# Nanobody recognition of a DUF7674 protein

The target was a DUF7674 domain-containing protein from Bacteroidota, possibly one domain of a longer chain. Its site was a mostly helical surface mixing hydrophobic and polar side chains.

Target sequence: MKNKIYDIPKAARYLAFRIPTIKTEILKLSAMRNFAAILQSIINYQHEILSGHKVEQLKVSIQAIGRIYVKGNTHIRYLIRNLYLRAQAFYADRCTNTEWILIQSYVPQKIKLISINLNK

Starting nanobody: QVQLQESGGGLVQAGGSLRLSCTASGRTFSLYSMGWFRQAPGKDREFVAAINRRGTSTDNAGSVKGRFTISRDNAKNTVYLQMNSLKPEDTAVYYCAAILSEITRDRELYGYWGQGTQVTVSS

A model of the two together, with the target as the first chain:
Amino acid sequence: MKNKIYDIPKAARYLAFRIPTIKTEILKLSAMRNFAAILQSIINYQHEILSGHKVEQLKVSIQAIGRIYVKGNTHIRYLIRNLYLRAQAFYADRCTNTEWILIQSYVPQKIKLISINLNK
Amino acid sequence: QVQLQESGGGLVQAGGSLRLSCTASGRTFSLYSMGWFRQAPGKDREFVAAINRRGTSTDNAGSVKGRFTISRDNAKNTVYLQMNSLKPEDTAVYYCAAILSEITRDRELYGYWGQGTQVTVSS
Repeated sequence: MKNKIYDIPKAARYLAFRIPTIKTEILKLSAMRNFAAILQSIINYQHEILSGHKVEQLKVSIQAIGRIYVKGNTHIRYLIRNLYLRAQAFYADRCTNTEWILIQSYVPQKIKLISINLNK
Repeated sequence: QVQLQESGGGLVQAGGSLRLSCTASGRTFSLYSMGWFRQAPGKDREFVAAINRRGTSTDNAGSVKGRFTISRDNAKNTVYLQMNSLKPEDTAVYYCAAILSEITRDRELYGYWGQGTQVTVSS
């Protein structure tokens, strides 16, 4: 099947579908073409989940980011690499080892290699 | 999310000083790194200074190094830009910006922005 490259509106619709809790905020920011703010909204959402130690609730949102990294245009991949992945070091310091292992299991392999390099 | 409002702009003679403030509302300010950017007429928005979330590390553009100092007061949800020895070349709209990550000079990575405050330096 033909592979579709995600632009910002398509990536935002996908993220809103996968993360319905903040769907309205994602779509509002997409209308403003502010993908950096979309990613920061998702980081904040994930921080709240992690603060409550509900680590399994992170799975869908982590996988959704992974999907748009693989399918996204160069701009989307740049923002995920340089904004989202660098913010993940903040979460590593706030997890138990068990929680961190589970979080890492949700990350697609391709992104794991990038994330390890950035967090060191 | 976070909403940002700048203040403290105005008209000043060359060699003078101004202090800009940026007050944040919304989610926890202490989680954000903060930046100041500026845009002169006919030019792109350019990096001025950034400060990490704890206020322990700063970065200044070369053109303002030694003249401008960024600082923050997390108890007041405010970031400051102290601008000394002002030059006509510093004339611009100054923008406050916020990022939930490490400091960076790349304006593209900042998701939240204030409306800007005008600084005019007369010769």

Every structure described here, and every gain, loss or tie in binding, was a computational estimate rather than a measurement. Numbering runs sequentially along each chain and follows no antibody scheme.

The nanobody initially relied mostly on its third binding loop, CDR3. Its Ile99 lay against target Leu83, its Leu100 against target Gln40, Ile43 and Asn44, and its Leu109 against target Tyr78, Leu79 and Asn82. Each variant was compared with the working design, the best one up to that point.

## Serine 101 to asparagine, aspartate 106 to glycine

Under these two CDR3 swaps, predicted affinity fell sharply. Binder Ser101 had grazed target Leu83, Arg86 and Ala87, while Asp106 had hydrogen-bonded to target Tyr78. The variant could not be placed reliably. Glycine may have sacrificed that bond and loosened the loop, but its effect could not be separated from asparagine's.

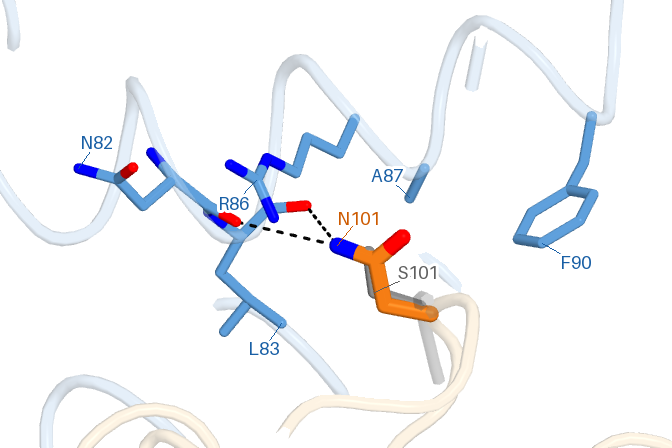
Serine 101 to asparagine, with the old side chain gray, the new one orange, and target residues including Leu83, Arg86 and Ala87 blue. Dashes in these pictures mark polar contacts in a single prediction; some don't hold up in repeat predictions, and the text doesn't count them.

## Aspartate 106 to valine, glutamate 108 to methionine

This variant was predicted to bind less tightly than the working design. Binder Asp106 and Glu108 had hydrogen-bonded to target Tyr78 and His75, respectively. Valine merely brushed Tyr78, and methionine settled against it instead of His75. Losing both bonds plausibly outweighed gains elsewhere, including a salt bridge from binder Glu102 to target Arg86.

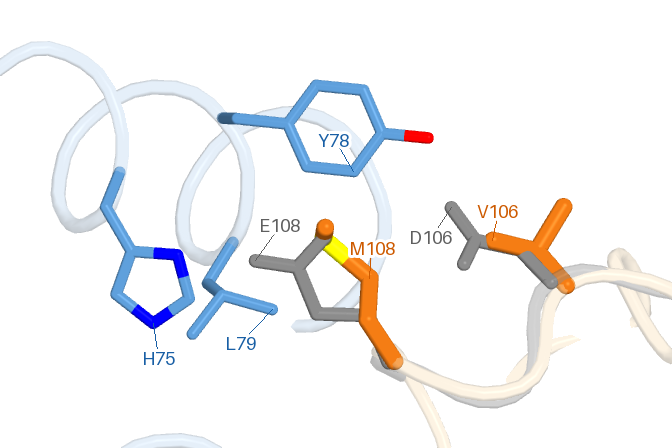
Aspartate 106 to valine and glutamate 108 to methionine, beside target His75, Tyr78 and Leu79.

## Serine 101 to proline

Assessed for binding, the proline variant was computed to be weaker. Its ring rested on target Arg86, Ala87 and Phe90, where serine had made little contact. However, binder Leu100 lost its packing against target Gln40, and binder Gln1 its hydrogen bond to target Glu25, suggesting that the stiffer backbone disturbed the fit elsewhere.

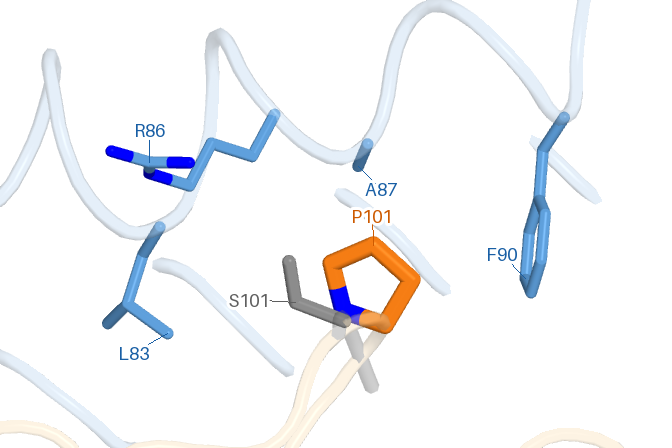
Serine 101 to proline, beside target Leu83, Arg86, Ala87 and Phe90.

## Isoleucine 99 to leucine

In terms of predicted binding, this swap made the nanobody inferior. Both isomers lay against target Leu83, so the contacts did not explain the loss.

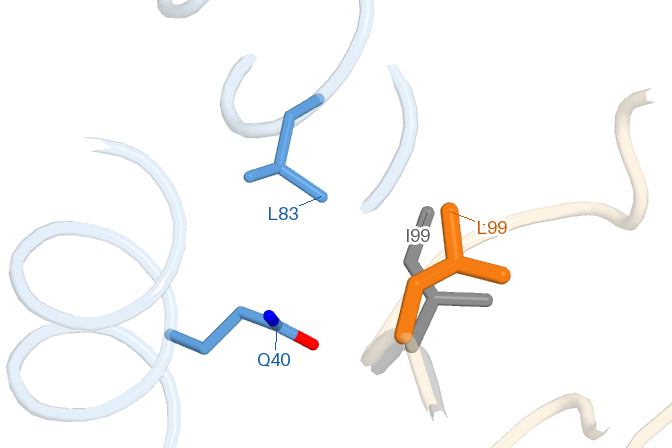
Isoleucine 99 to leucine, near target Gln40 and Leu83.

## Glutamate 102 to asparagine

It seemed from the model that this variant bound less strongly. Binder Glu102 had only just reached target Arg86, and asparagine kept no lasting contact. Removing the negative charge may have cost a loose attraction to the arginine.

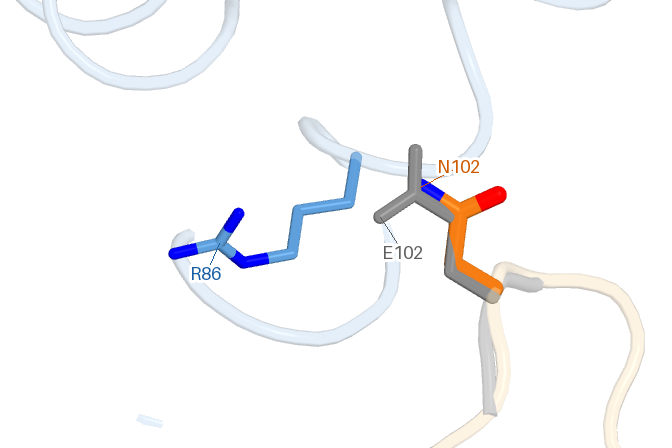
Glutamate 102 to asparagine, near target Arg86.

## Arginine 53 to glutamate, glutamate 108 to lysine

Carrying both charge reversals, the nanobody was expected to be a weaker binder. In CDR2, Arg53 had leaned on target Phe90, close to the like-charged target Arg94, whereas glutamate scarcely reached Phe90. Binder Lys108 lay against target Tyr78, without the former hydrogen bond to His75. These losses may have masked any relief of repulsion. The starting sequence remained the working design.

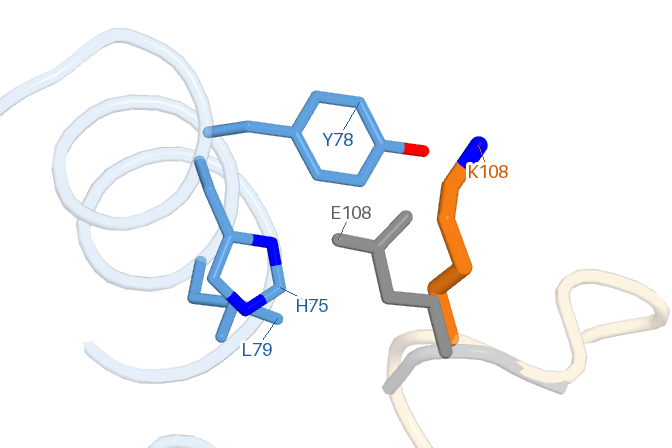
Glutamate 108 to lysine, beside target His75, Tyr78 and Leu79.

## Leucine 100 to tyrosine, glutamate 102 to phenylalanine

Under these two aromatic swaps, predicted affinity rose. Binder Tyr100 kept leucine's contact with target Ile43, exchanged Gln40 and Asn44 for Ala87, Phe90 and Tyr91, and hydrogen-bonded to His47. Binder Phe102 covered target Leu83 and Arg86, where glutamate had only grazed the arginine.

The rings probably filled this largely hydrophobic surface better, and arginine itself offers a flat group and an aliphatic stem for a ring to rest on. Neither swap could be credited alone, and both were carried forward.

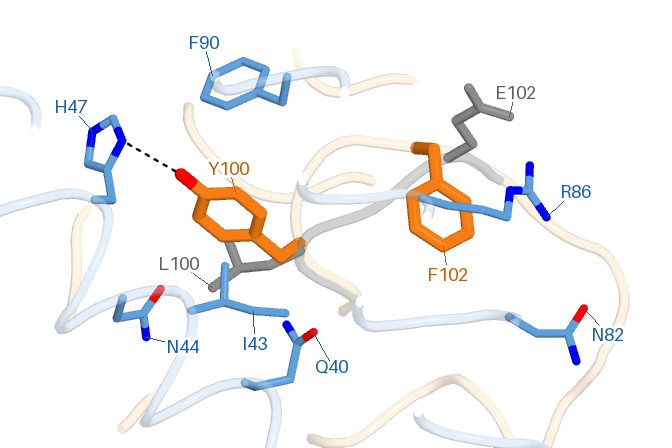
Leucine 100 to tyrosine and glutamate 102 to phenylalanine, among target Ile43, His47, Arg86 and Phe90.

## Glycine 111 to glutamine, tyrosine 112 to threonine

This variant was predicted to bind far less tightly than the new working design. The backbone of binder Gly111 had hydrogen-bonded to target Asn34, and Tyr112 had rested on target Gln40. No dependable bound arrangement emerged afterward. Crowding at 111, loss of the ring at 112, or both could have been responsible.

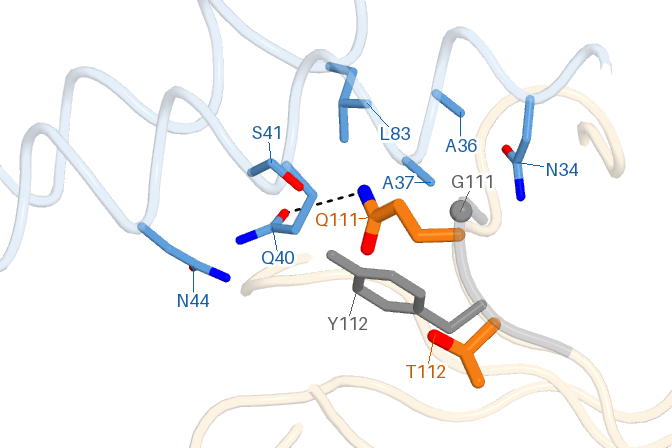
Glycine 111 to glutamine and tyrosine 112 to threonine, near target Asn34, Ala37 and Gln40.

## Leucine 31 to tyrosine, tyrosine 110 to glutamine

When binding was computed, this variant came out much weaker, with no trustworthy position on the target. Binder Leu31, in CDR1, had lain against target His47, while Tyr110 had skimmed target Ala36. Those modest contacts did not account for so large a loss.

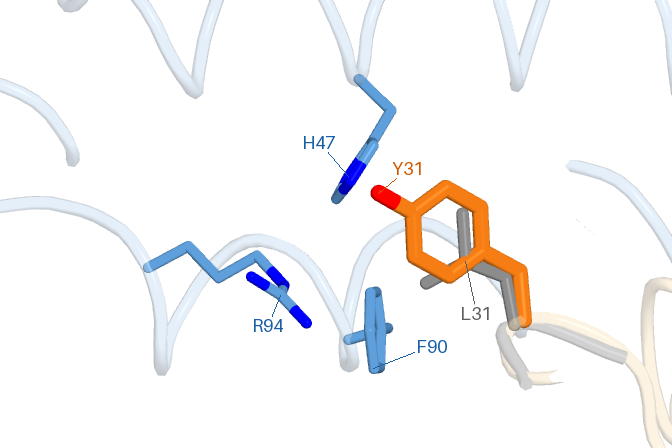
Leucine 31 to tyrosine, overlaid on the earlier design's pose near target His47, Phe90 and Arg94.

## Tyrosine 32 to glutamine

For predicted binding, this swap left the nanobody about on par with the working design. Binder Tyr32 had hydrogen-bonded to target Asn44, which glutamine only brushed. New hydrogen bonds, from binder Gln1 to that asparagine and from the binder's Ala98 backbone to target Gln40, may have compensated. The swap was not retained.

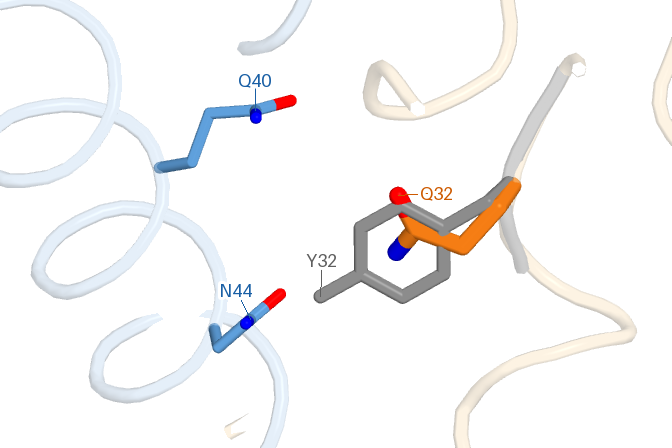
Tyrosine 32 to glutamine, beside target Gln40 and Asn44.

## Tyrosine 110 to aspartate

This variant appeared in the model to bind far less strongly, and its placement became uncertain. Binder Tyr110 had hardly met target Ala36, so direct contact explained little. The ring may instead have supported the shape of CDR3, an inference consistent with the earlier loss when glutamine replaced it as part of a pair.

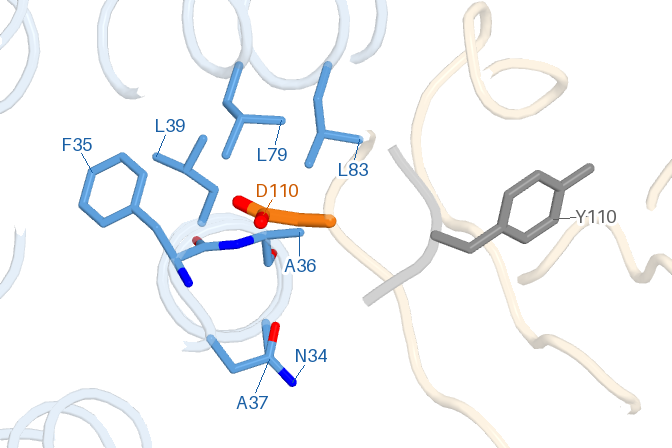
Tyrosine 110 to aspartate, overlaid on the earlier design's pose near target Ala36, Leu79 and Leu83.

## Arginine 53 to tyrosine

Carrying tyrosine here, the nanobody was expected to be a stronger binder. The ring only grazed target Phe90 and Arg94, so the gain probably came from removing a positive charge beside Arg94. Glutamate had also removed that charge, but the accompanying swap at 108 had obscured its effect. Tyr53 joined the working design.

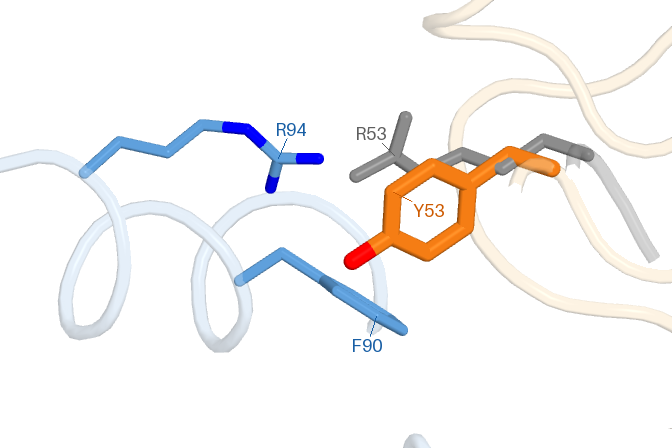
Arginine 53 to tyrosine, near target Phe90 and Arg94.

## Serine 101 to proline, between aromatic neighbours

Under this repeated swap, predicted affinity moved upward. Binder Ser101 had by now been lying against target Phe90 and hydrogen-bonding to Arg94. Proline gave up that bond and rested on both Ala87 and Phe90. Binder Phe102 gained contact with target Ala87, and Tyr112 a hydrogen bond to target Ser41, although binder Arg27, Leu31 and Tyr100 each lost some packing.

The same swap had been unfavorable before positions 53, 100 and 102 changed. Proline's rigidity perhaps suited the loop only in this new setting. It was carried forward.

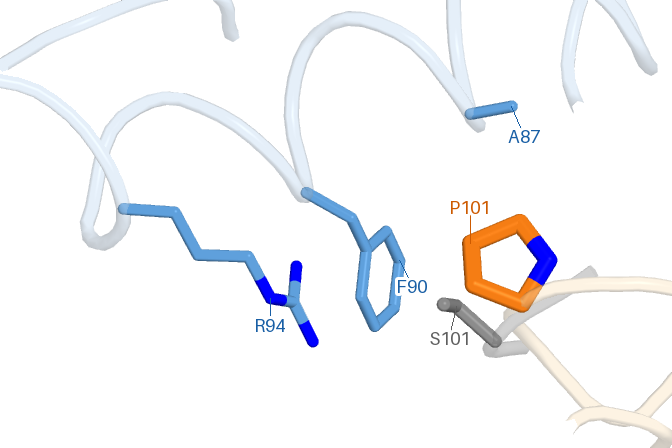
Serine 101 to proline, beside target Ala87, Phe90 and Arg94.

## Proline 101 to threonine

Taken alone, this swap was predicted to loosen binding. Threonine held on to target Phe90 but not Ala87, and binder Tyr112 lost its bond to target Ser41. Added packing by binder Tyr100 and Leu109 apparently did not compensate, consistent with proline holding a useful loop shape.

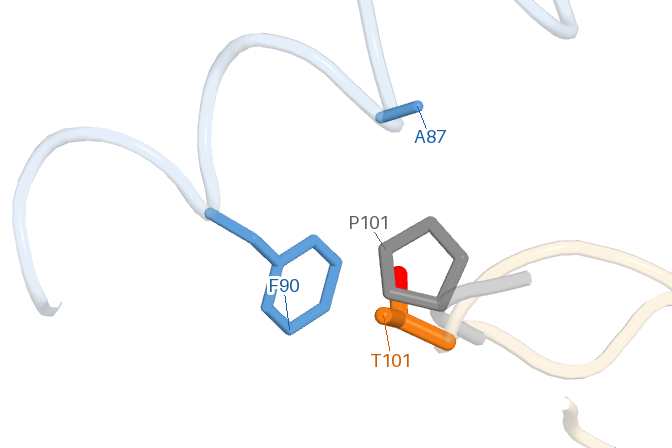
Proline 101 to threonine, beside target Ala87 and Phe90.

## Tyrosine 100 to isoleucine

In computed binding, this variant fell below the working design. Binder Tyr100 had lain against target Ile43 and His47, hydrogen-bonding to His47 and, through its backbone, to Gln40. Isoleucine contacted Gln40, Ile43 and Asn44, much as leucine once had, but made neither bond. Binder Tyr32 also lost its bond to target Asn44. Tyrosine's reach and hydroxyl therefore seemed to matter.

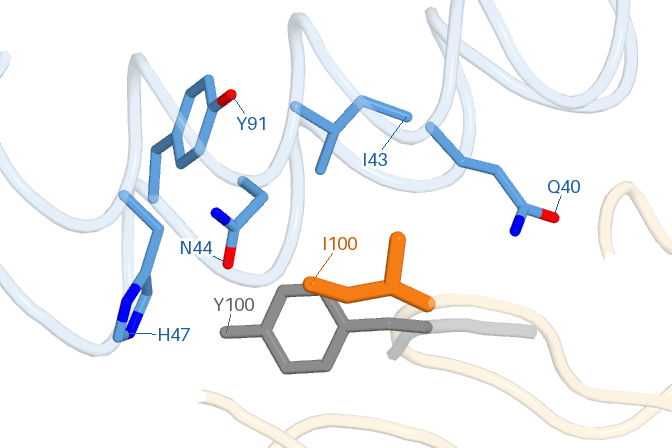
Tyrosine 100 to isoleucine, among target Gln40, Ile43, Asn44 and His47.

## Tyrosine 100 to arginine, leucine 109 to tryptophan

In terms of predicted binding, these swaps made the nanobody far inferior, leaving no credible complex. Arginine replaced the ring that had met target Ile43 and His47, and tryptophan replaced a leucine resting on target Asn82. Either the charge or the added bulk might have disrupted the fit.

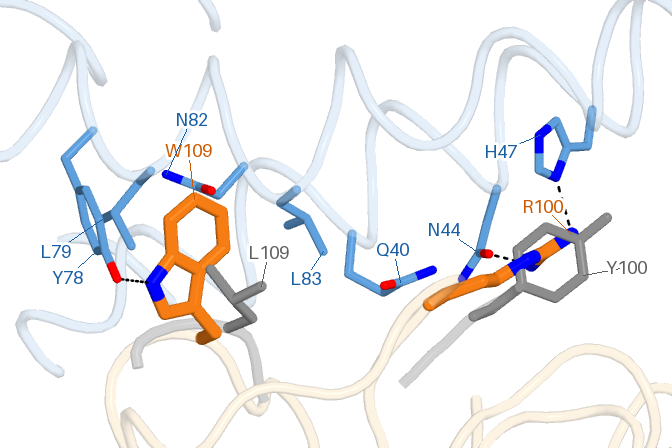
Tyrosine 100 to arginine and leucine 109 to tryptophan, near target Gln40, His47, Tyr78 and Asn82.

## The resulting design

The best design combined arginine 53 to tyrosine, leucine 100 to tyrosine, serine 101 to proline and glutamate 102 to phenylalanine. It was predicted to bind far better than the start, with a confidently modelled interface.

Final sequence: QVQLQESGGGLVQAGGSLRLSCTASGRTFSLYSMGWFRQAPGKDREFVAAINYRGTSTDNAGSVKGRFTISRDNAKNTVYLQMNSLKPEDTAVYYCAAIYPFITRDRELYGYWGQGTQVTVSS

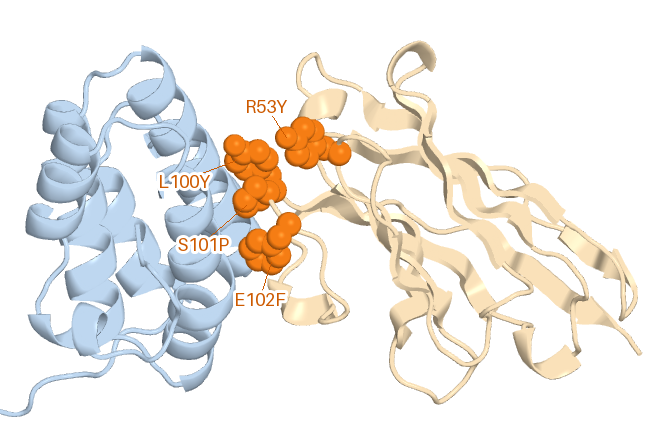
The final complex, with the target pale blue, the binder pale orange, and side chains that differ from the start as orange spheres.

## What the target favored

The predictions favored three consecutive rings in CDR3: tyrosine at 100 to meet target Ile43 and His47, proline at 101 over target Ala87 and Phe90, and phenylalanine at 102 across target Leu83, Arg86, Ala87 and Phe90. Proline helped only after the other swaps were in place. At binder position 53, near target Arg94, neutral tyrosine was preferred to arginine.

Around this core, the favored binder kept Ile99 against target Leu83 and Leu109 against target Asn82. Its Tyr32, Asp106, Gly111 backbone and Tyr112 hydrogen-bonded to target Asn44, Tyr78, Asn34 and Ser41, respectively.

The predictions argued against leucine at 99, isoleucine at 100, asparagine at 102 and replacing Tyr110 with aspartate, despite that tyrosine's slight contact. Variants altering binder positions 106, 108, 109, 111 or 112 also fared worse, although those positions were changed only in paired swaps.